# Nanobody variants against a Ruminococcus DUF960 protein

The target was a DUF960 domain-containing protein from Ruminococcus, possibly a single domain of it.

Target sequence: MGYRFDGNKYITSGIEAEIPLAIQIMMFESLALMERKAGELDRLQVFRLTTTEKDGTFLLNIRHEQEIPEASMDFFMPVDAAINTKVYIIDDVDHVTMLLAEEY

Starting nanobody: QWQLVESGGGLVQAGGSLRLSCTASGFTFELFWMGWYRQTAGNEREWVAFILLFGYAFYADSVEGRFTISRDNAKNTVYLQMNSLKPEDTAVYYCAANEPDDDPSDEYPYWGQGTPVTVSS

The site combined a helical face of the target, from L21 to K37, with neighboring strands that included S72 to P78. All structures and outcomes here were computed, and none was measured. Numbering is sequential along each chain and follows no antibody scheme. Mutated residues always belong to the binder, and their contact partners to the target.

## CDR2 and CDR3 across the site

The first variant was F54->N + Y56->F + N98->W + D101->H. In CDR2, F54 had touched target E29 and Y56 had touched A22 and I25. In CDR3, N98 and D101 had hydrogen-bonded to the backbone of F76 and D74, respectively. The calculation disfavored the set. No reliable pose emerged, so the cause stayed unclear.

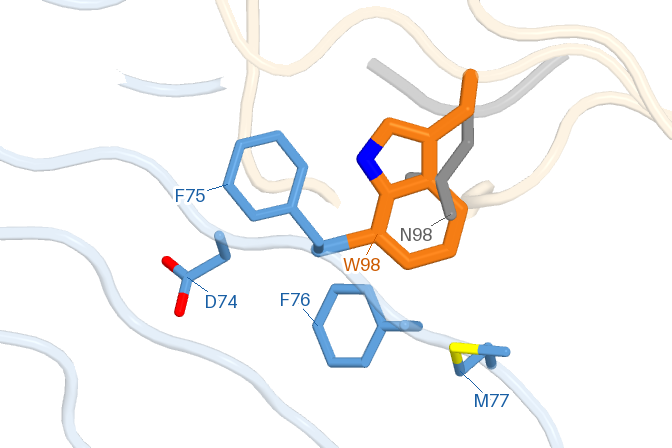
N98->W near target D74 to M77, with the old side chain gray, the new one orange and target residues blue. In every panel, a dashed line is a polar contact in that particular model; a bond that most other predictions lack is treated as absent in the text.

D101->V changed a residue paired backbone to backbone with target D74. It was predicted to improve binding and was carried forward. Valine kept the hydrogen bond and packed against D74, while binder Y56 reached L21. Removing a negative charge beside an aspartate probably helped, as might valine's preference for strand geometry.

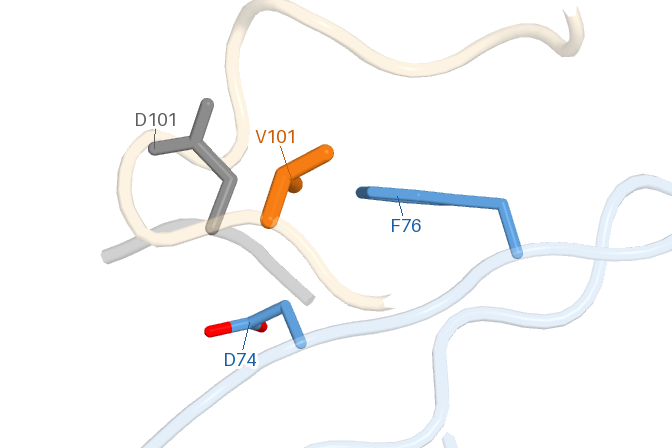
D101->V beside target D74 and F76.

## The helical face

L31->D replaced a CDR1 leucine lying against target L33 and R36. Predicted binding was essentially unchanged, and leucine stayed. Aspartate still touched L33 and formed a salt bridge with R36, perhaps just repaying the cost of shedding its water.

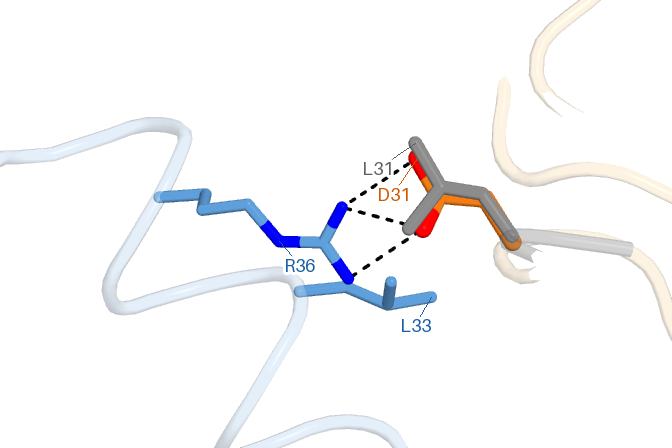
L31->D beside target L33 and R36.

Next came L52->K + F54->A + P100->K + E107->V. L52 had covered target I25 and M26, F54 had met E29, P100 had rested on L33, M73 and F75, and E107 had paired with K54. The modelled interaction got much weaker. No trustworthy pose was found, though lysines at two hydrophobic contacts were plausible liabilities.

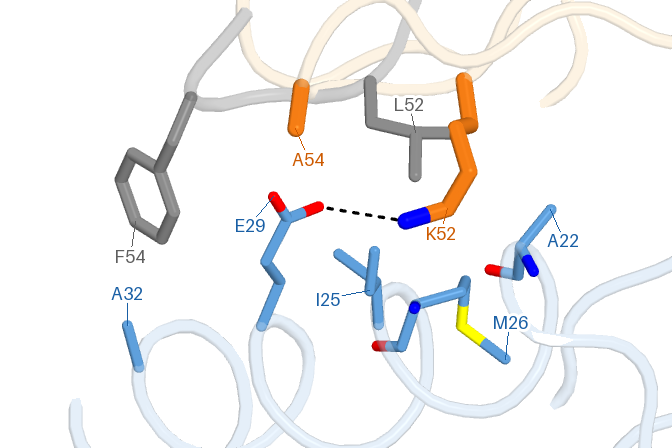
L52->K + F54->A near target A22, I25, M26 and E29.

F54->L removed a ring that leaned on target E29. The calculation was indifferent, and the mutation was set aside. The backbone hydrogen bond to E29 survived without the packing, suggesting that the ring contributed little.

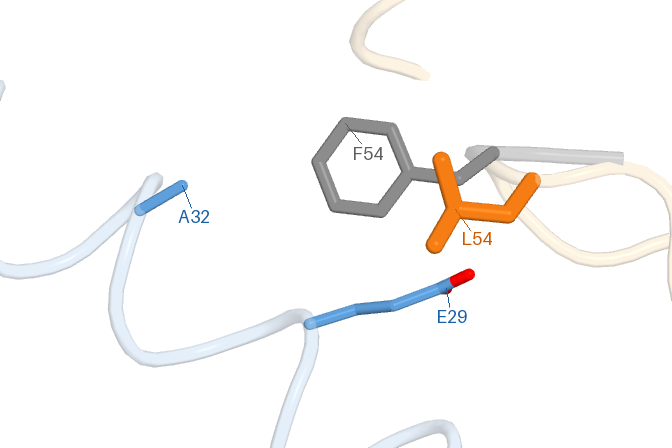
F54->L near target E29 and A32.

W33->V altered a CDR1 tryptophan that contacted target M26, L33 and F75 and hydrogen-bonded to E29. This variant was predicted to bind more weakly. Valine reached only M26 and was probably too small for the space between helix and strand.

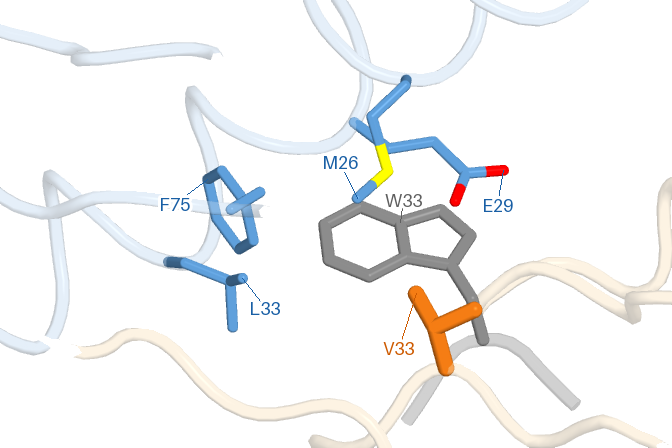
W33->V among target M26, E29, L33 and F75.

L31->K + L52->F exchanged two leucines, the first on target L33 and R36, the second on I25 and M26. The pair was predicted to impair binding severely. K31 placed a positive charge near R36, while F52 spread onto A22 and E29. Repulsion, crowding by the ring, or both could have been responsible.

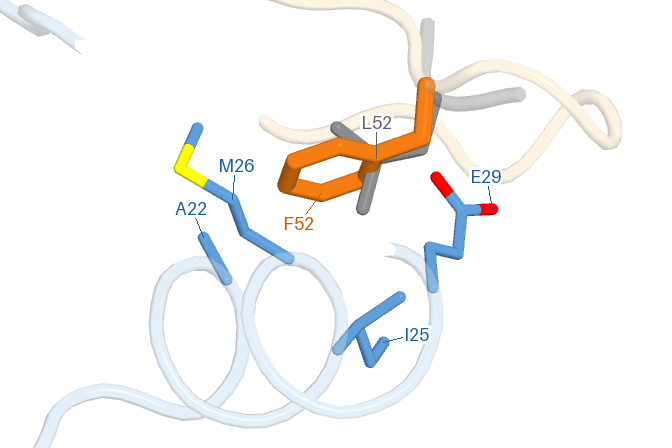
L52->F against target A22, I25, M26 and E29.

## CDR3 and the target strands

In F58->M + N98->R + P104->R + Y108->A, the first three positions had contacted target A22 and M77, the F76 backbone, and D74, respectively. Y108 had no stable partner. The modelled interaction weakened. M58 and R98 preserved their predecessors' contacts, but R104 approached target R63, making charge repulsion one likely contributor.

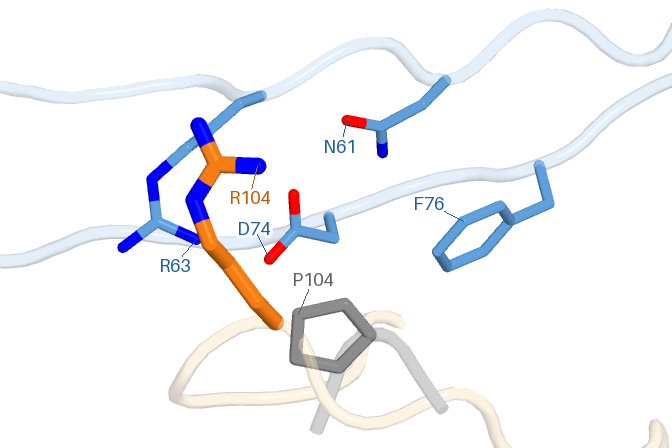
P104->R near target N61, R63, D74 and F76.

Y56->T + P100->A + V101->D + P104->S changed the tyrosine on target L21 and I25, the proline on L33, M73 and F75, and two residues on D74. The calculation disfavored it. The first three replacements only grazed the target, S104 had no lasting contact, and binder D102 lost its salt bridge to K37. Packing seemed to have loosened on both helix and strand.

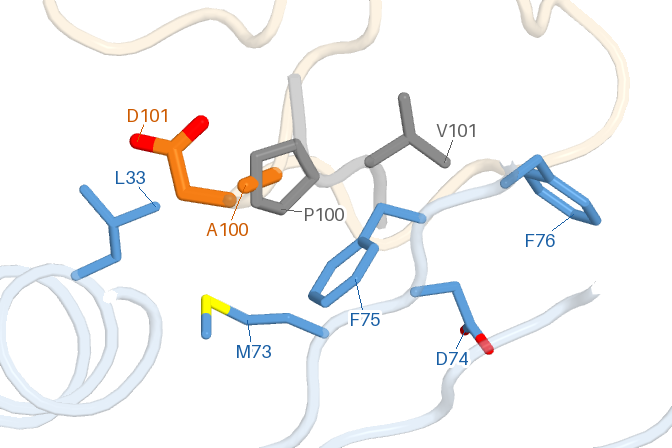
P100->A + V101->D near target L33 and M73 to F76.

L53->Y + P100->V + V101->K + E107->W followed. L53 had held target E29 and L33, P100 and V101 had lain along M73 to F75, and E107 had paired with K54. Binding was predicted to weaken. The pose shifted, Y53 lost the backbone hydrogen bond to E29, and binder L31 lost its helix contacts. New packing of W107 on L59 and F76 apparently did not compensate.

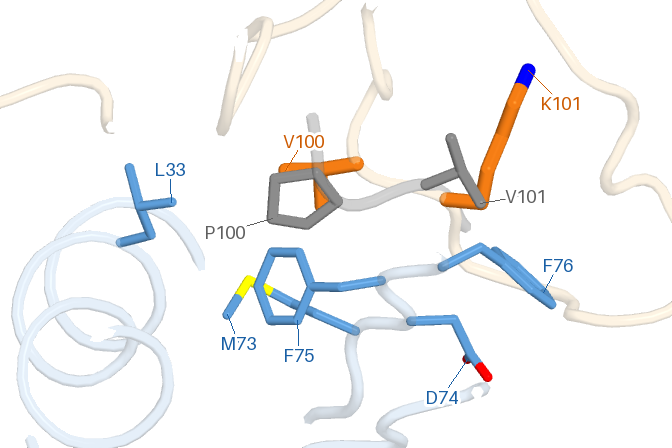
P100->V + V101->K near target L33 and M73 to F76.

## The rim of the site

Y56->V replaced the ring resting on target L21 and I25. The mutation was predicted to impair binding. Valine merely brushed I25, suggesting that this position needed a longer reach.

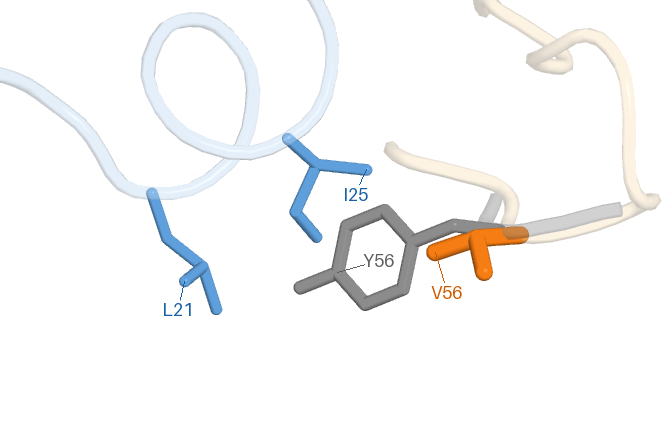
Y56->V beside target L21 and I25.

L31->D + F32->S + F54->L + N98->S combined two earlier mutations, facing target L33, R36 and E29, with two serines. F32 had lacked a consistent contact, and N98 had bonded to the F76 backbone. This variant was predicted to bind much more tightly and became the best design so far. D31 formed a salt bridge with R36, L54 and S98 retained the hydrogen bonds, and binder F50, L52 and F58 gained packing on M77, A22 and L21, respectively. Since the mutations at 31 and 54 had each been neutral alone, the gain presumably involved one or both serines, or the combination.

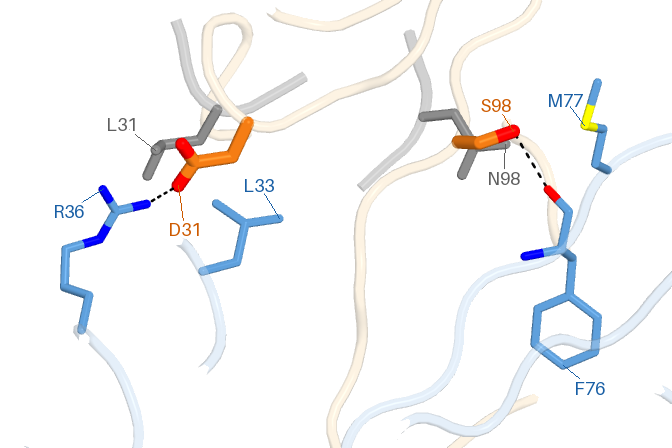
L31->D + N98->S with target L33, R36, F76 and M77.

Y56->W enlarged a ring that now touched only target I25. The modelled interaction stayed about level, so tyrosine remained. Tryptophan also met only I25, its extra surface apparently unused.

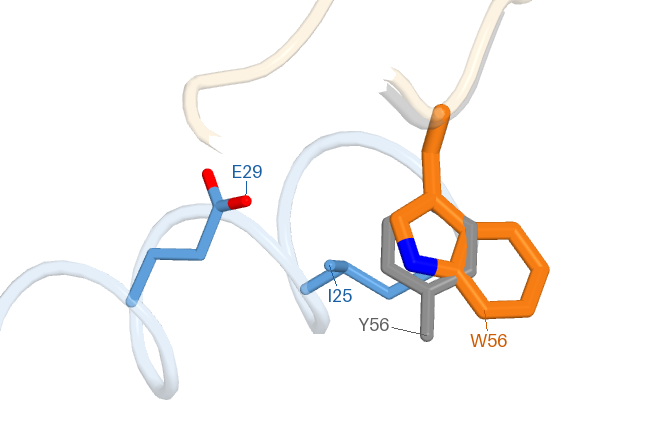
Y56->W near target I25 and E29.

D102->E lengthened the acid paired with target K37. Predicted binding hardly moved, and aspartate was retained. Glutamate kept the salt bridge and added packing on K37, suggesting that either length could deliver the charge.

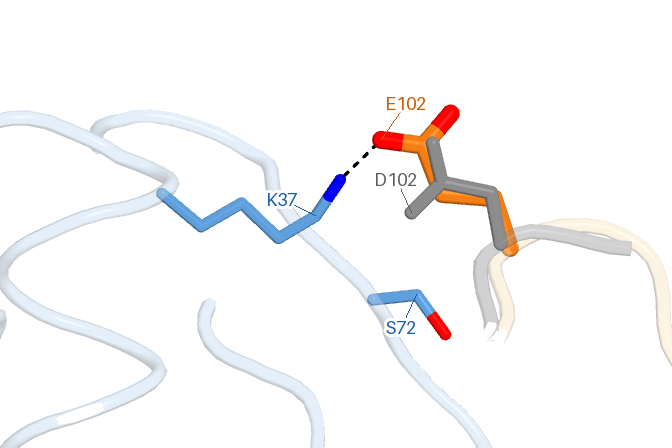
D102->E near target K37 and S72.

## Between helix and strand

In L53->V + F58->I + S98->F + P104->Q, L53 had touched target E29 and L33, and F58 had touched L21 and A22. S98 had bonded to the F76 backbone, and P104 had covered D74 and F76. The calculation strongly disfavored the variant. F98 traded the hydrogen bond for packing on M77 and P78, Q104 made no stable contact, and V53 stopped packing against E29. A poorer hold on the strand may have mattered, though no mutation was tested alone.

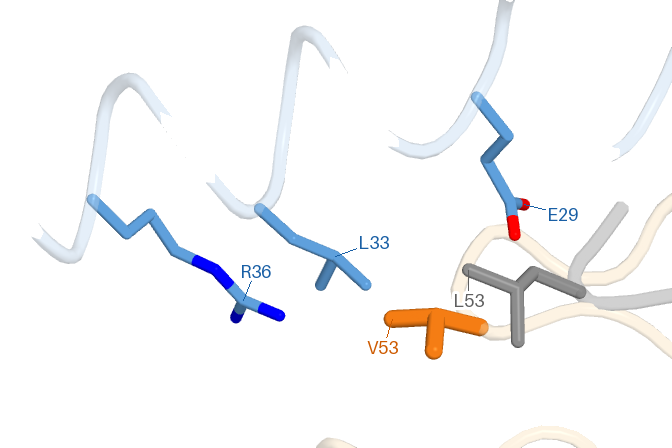
L53->V beside target E29, L33 and R36.

W33->I + F58->V replaced two aromatics, the first contacting target M26, E29, L33 and F75, the second L21 and A22. The pair was predicted to strengthen binding, and both were kept. I33 sat against M26 and M77, while V58 only skimmed A22. Binder W47 and F50 gained packing on P78, and W47 hydrogen-bonded to D80. The smaller side chains may together have let the framework settle closer.

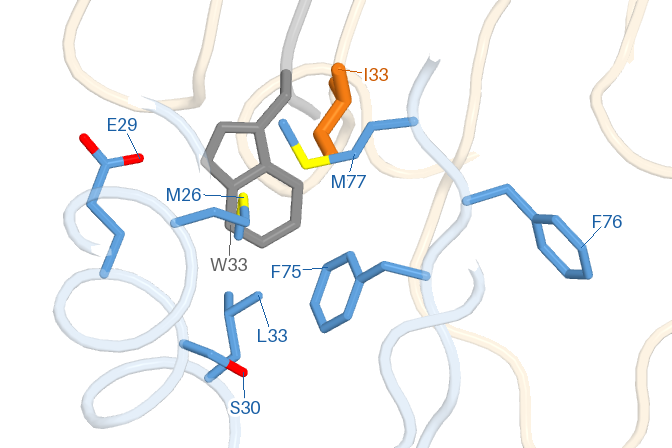
W33->I among target M26, E29, L33, F75 and M77.

I33->Y put a ring where isoleucine had met target M26 and M77. The modelled interaction became far weaker. Tyrosine touched M26 and F75 and bonded to the M26 backbone, but binder L53 lost M26, and D106 and Y108 lost backbone hydrogen bonds to K54. Because tryptophan had been tolerated here, tyrosine's shape or hydroxyl seemed a likelier cause than size alone.

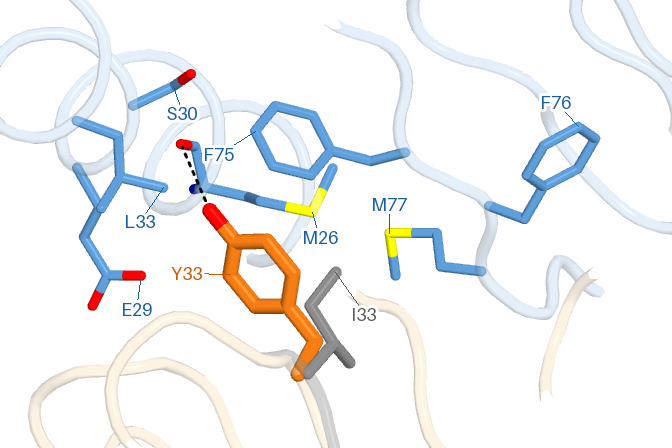
I33->Y among target M26, E29, L33, F75 and M77.

## The whole interface

The best design overall carried L31->D + F32->S + W33->I + F54->L + F58->V + N98->S + D101->V. It was predicted to bind much more tightly than the start, with a confidently modelled interface.

Final nanobody: QWQLVESGGGLVQAGGSLRLSCTASGFTFEDSIMGWYRQTAGNEREWVAFILLLGYAVYADSVEGRFTISRDNAKNTVYLQMNSLKPEDTAVYYCAASEPVDDPSDEYPYWGQGTPVTVSS

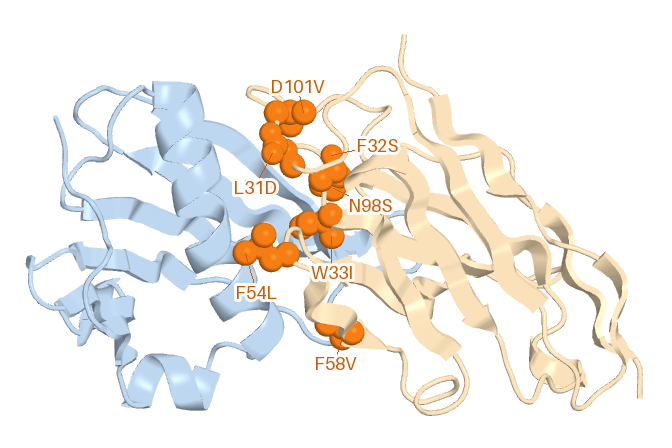
The final complex, with the target pale blue, the binder pale orange and side chains that differ from the start as orange spheres.

On the target helix, the predictions favored hydrophobic cover from binder L52 and L53, a backbone hydrogen bond from L53 to target E29, and an aromatic ring at 56. Isoleucine at 33, together with valine at 58, suited the junction of helix and strand, with binder W47 and F50 on target P78. Along the strand, they favored valine over aspartate at 101, in a loop with a small hydrogen-bonding residue at 98 and prolines at 100 and 104. Acids at 31 and 102 matched target R36 and K37, although the acid at 31 brought no gain alone.

The calculations argued against valine or tyrosine at binder position 33 and a short side chain at 56. With less certainty, since these mutations came in groups, they also disfavored positive charge at 31 or 104, lysine at 52 or 100, and bulky residues at 98.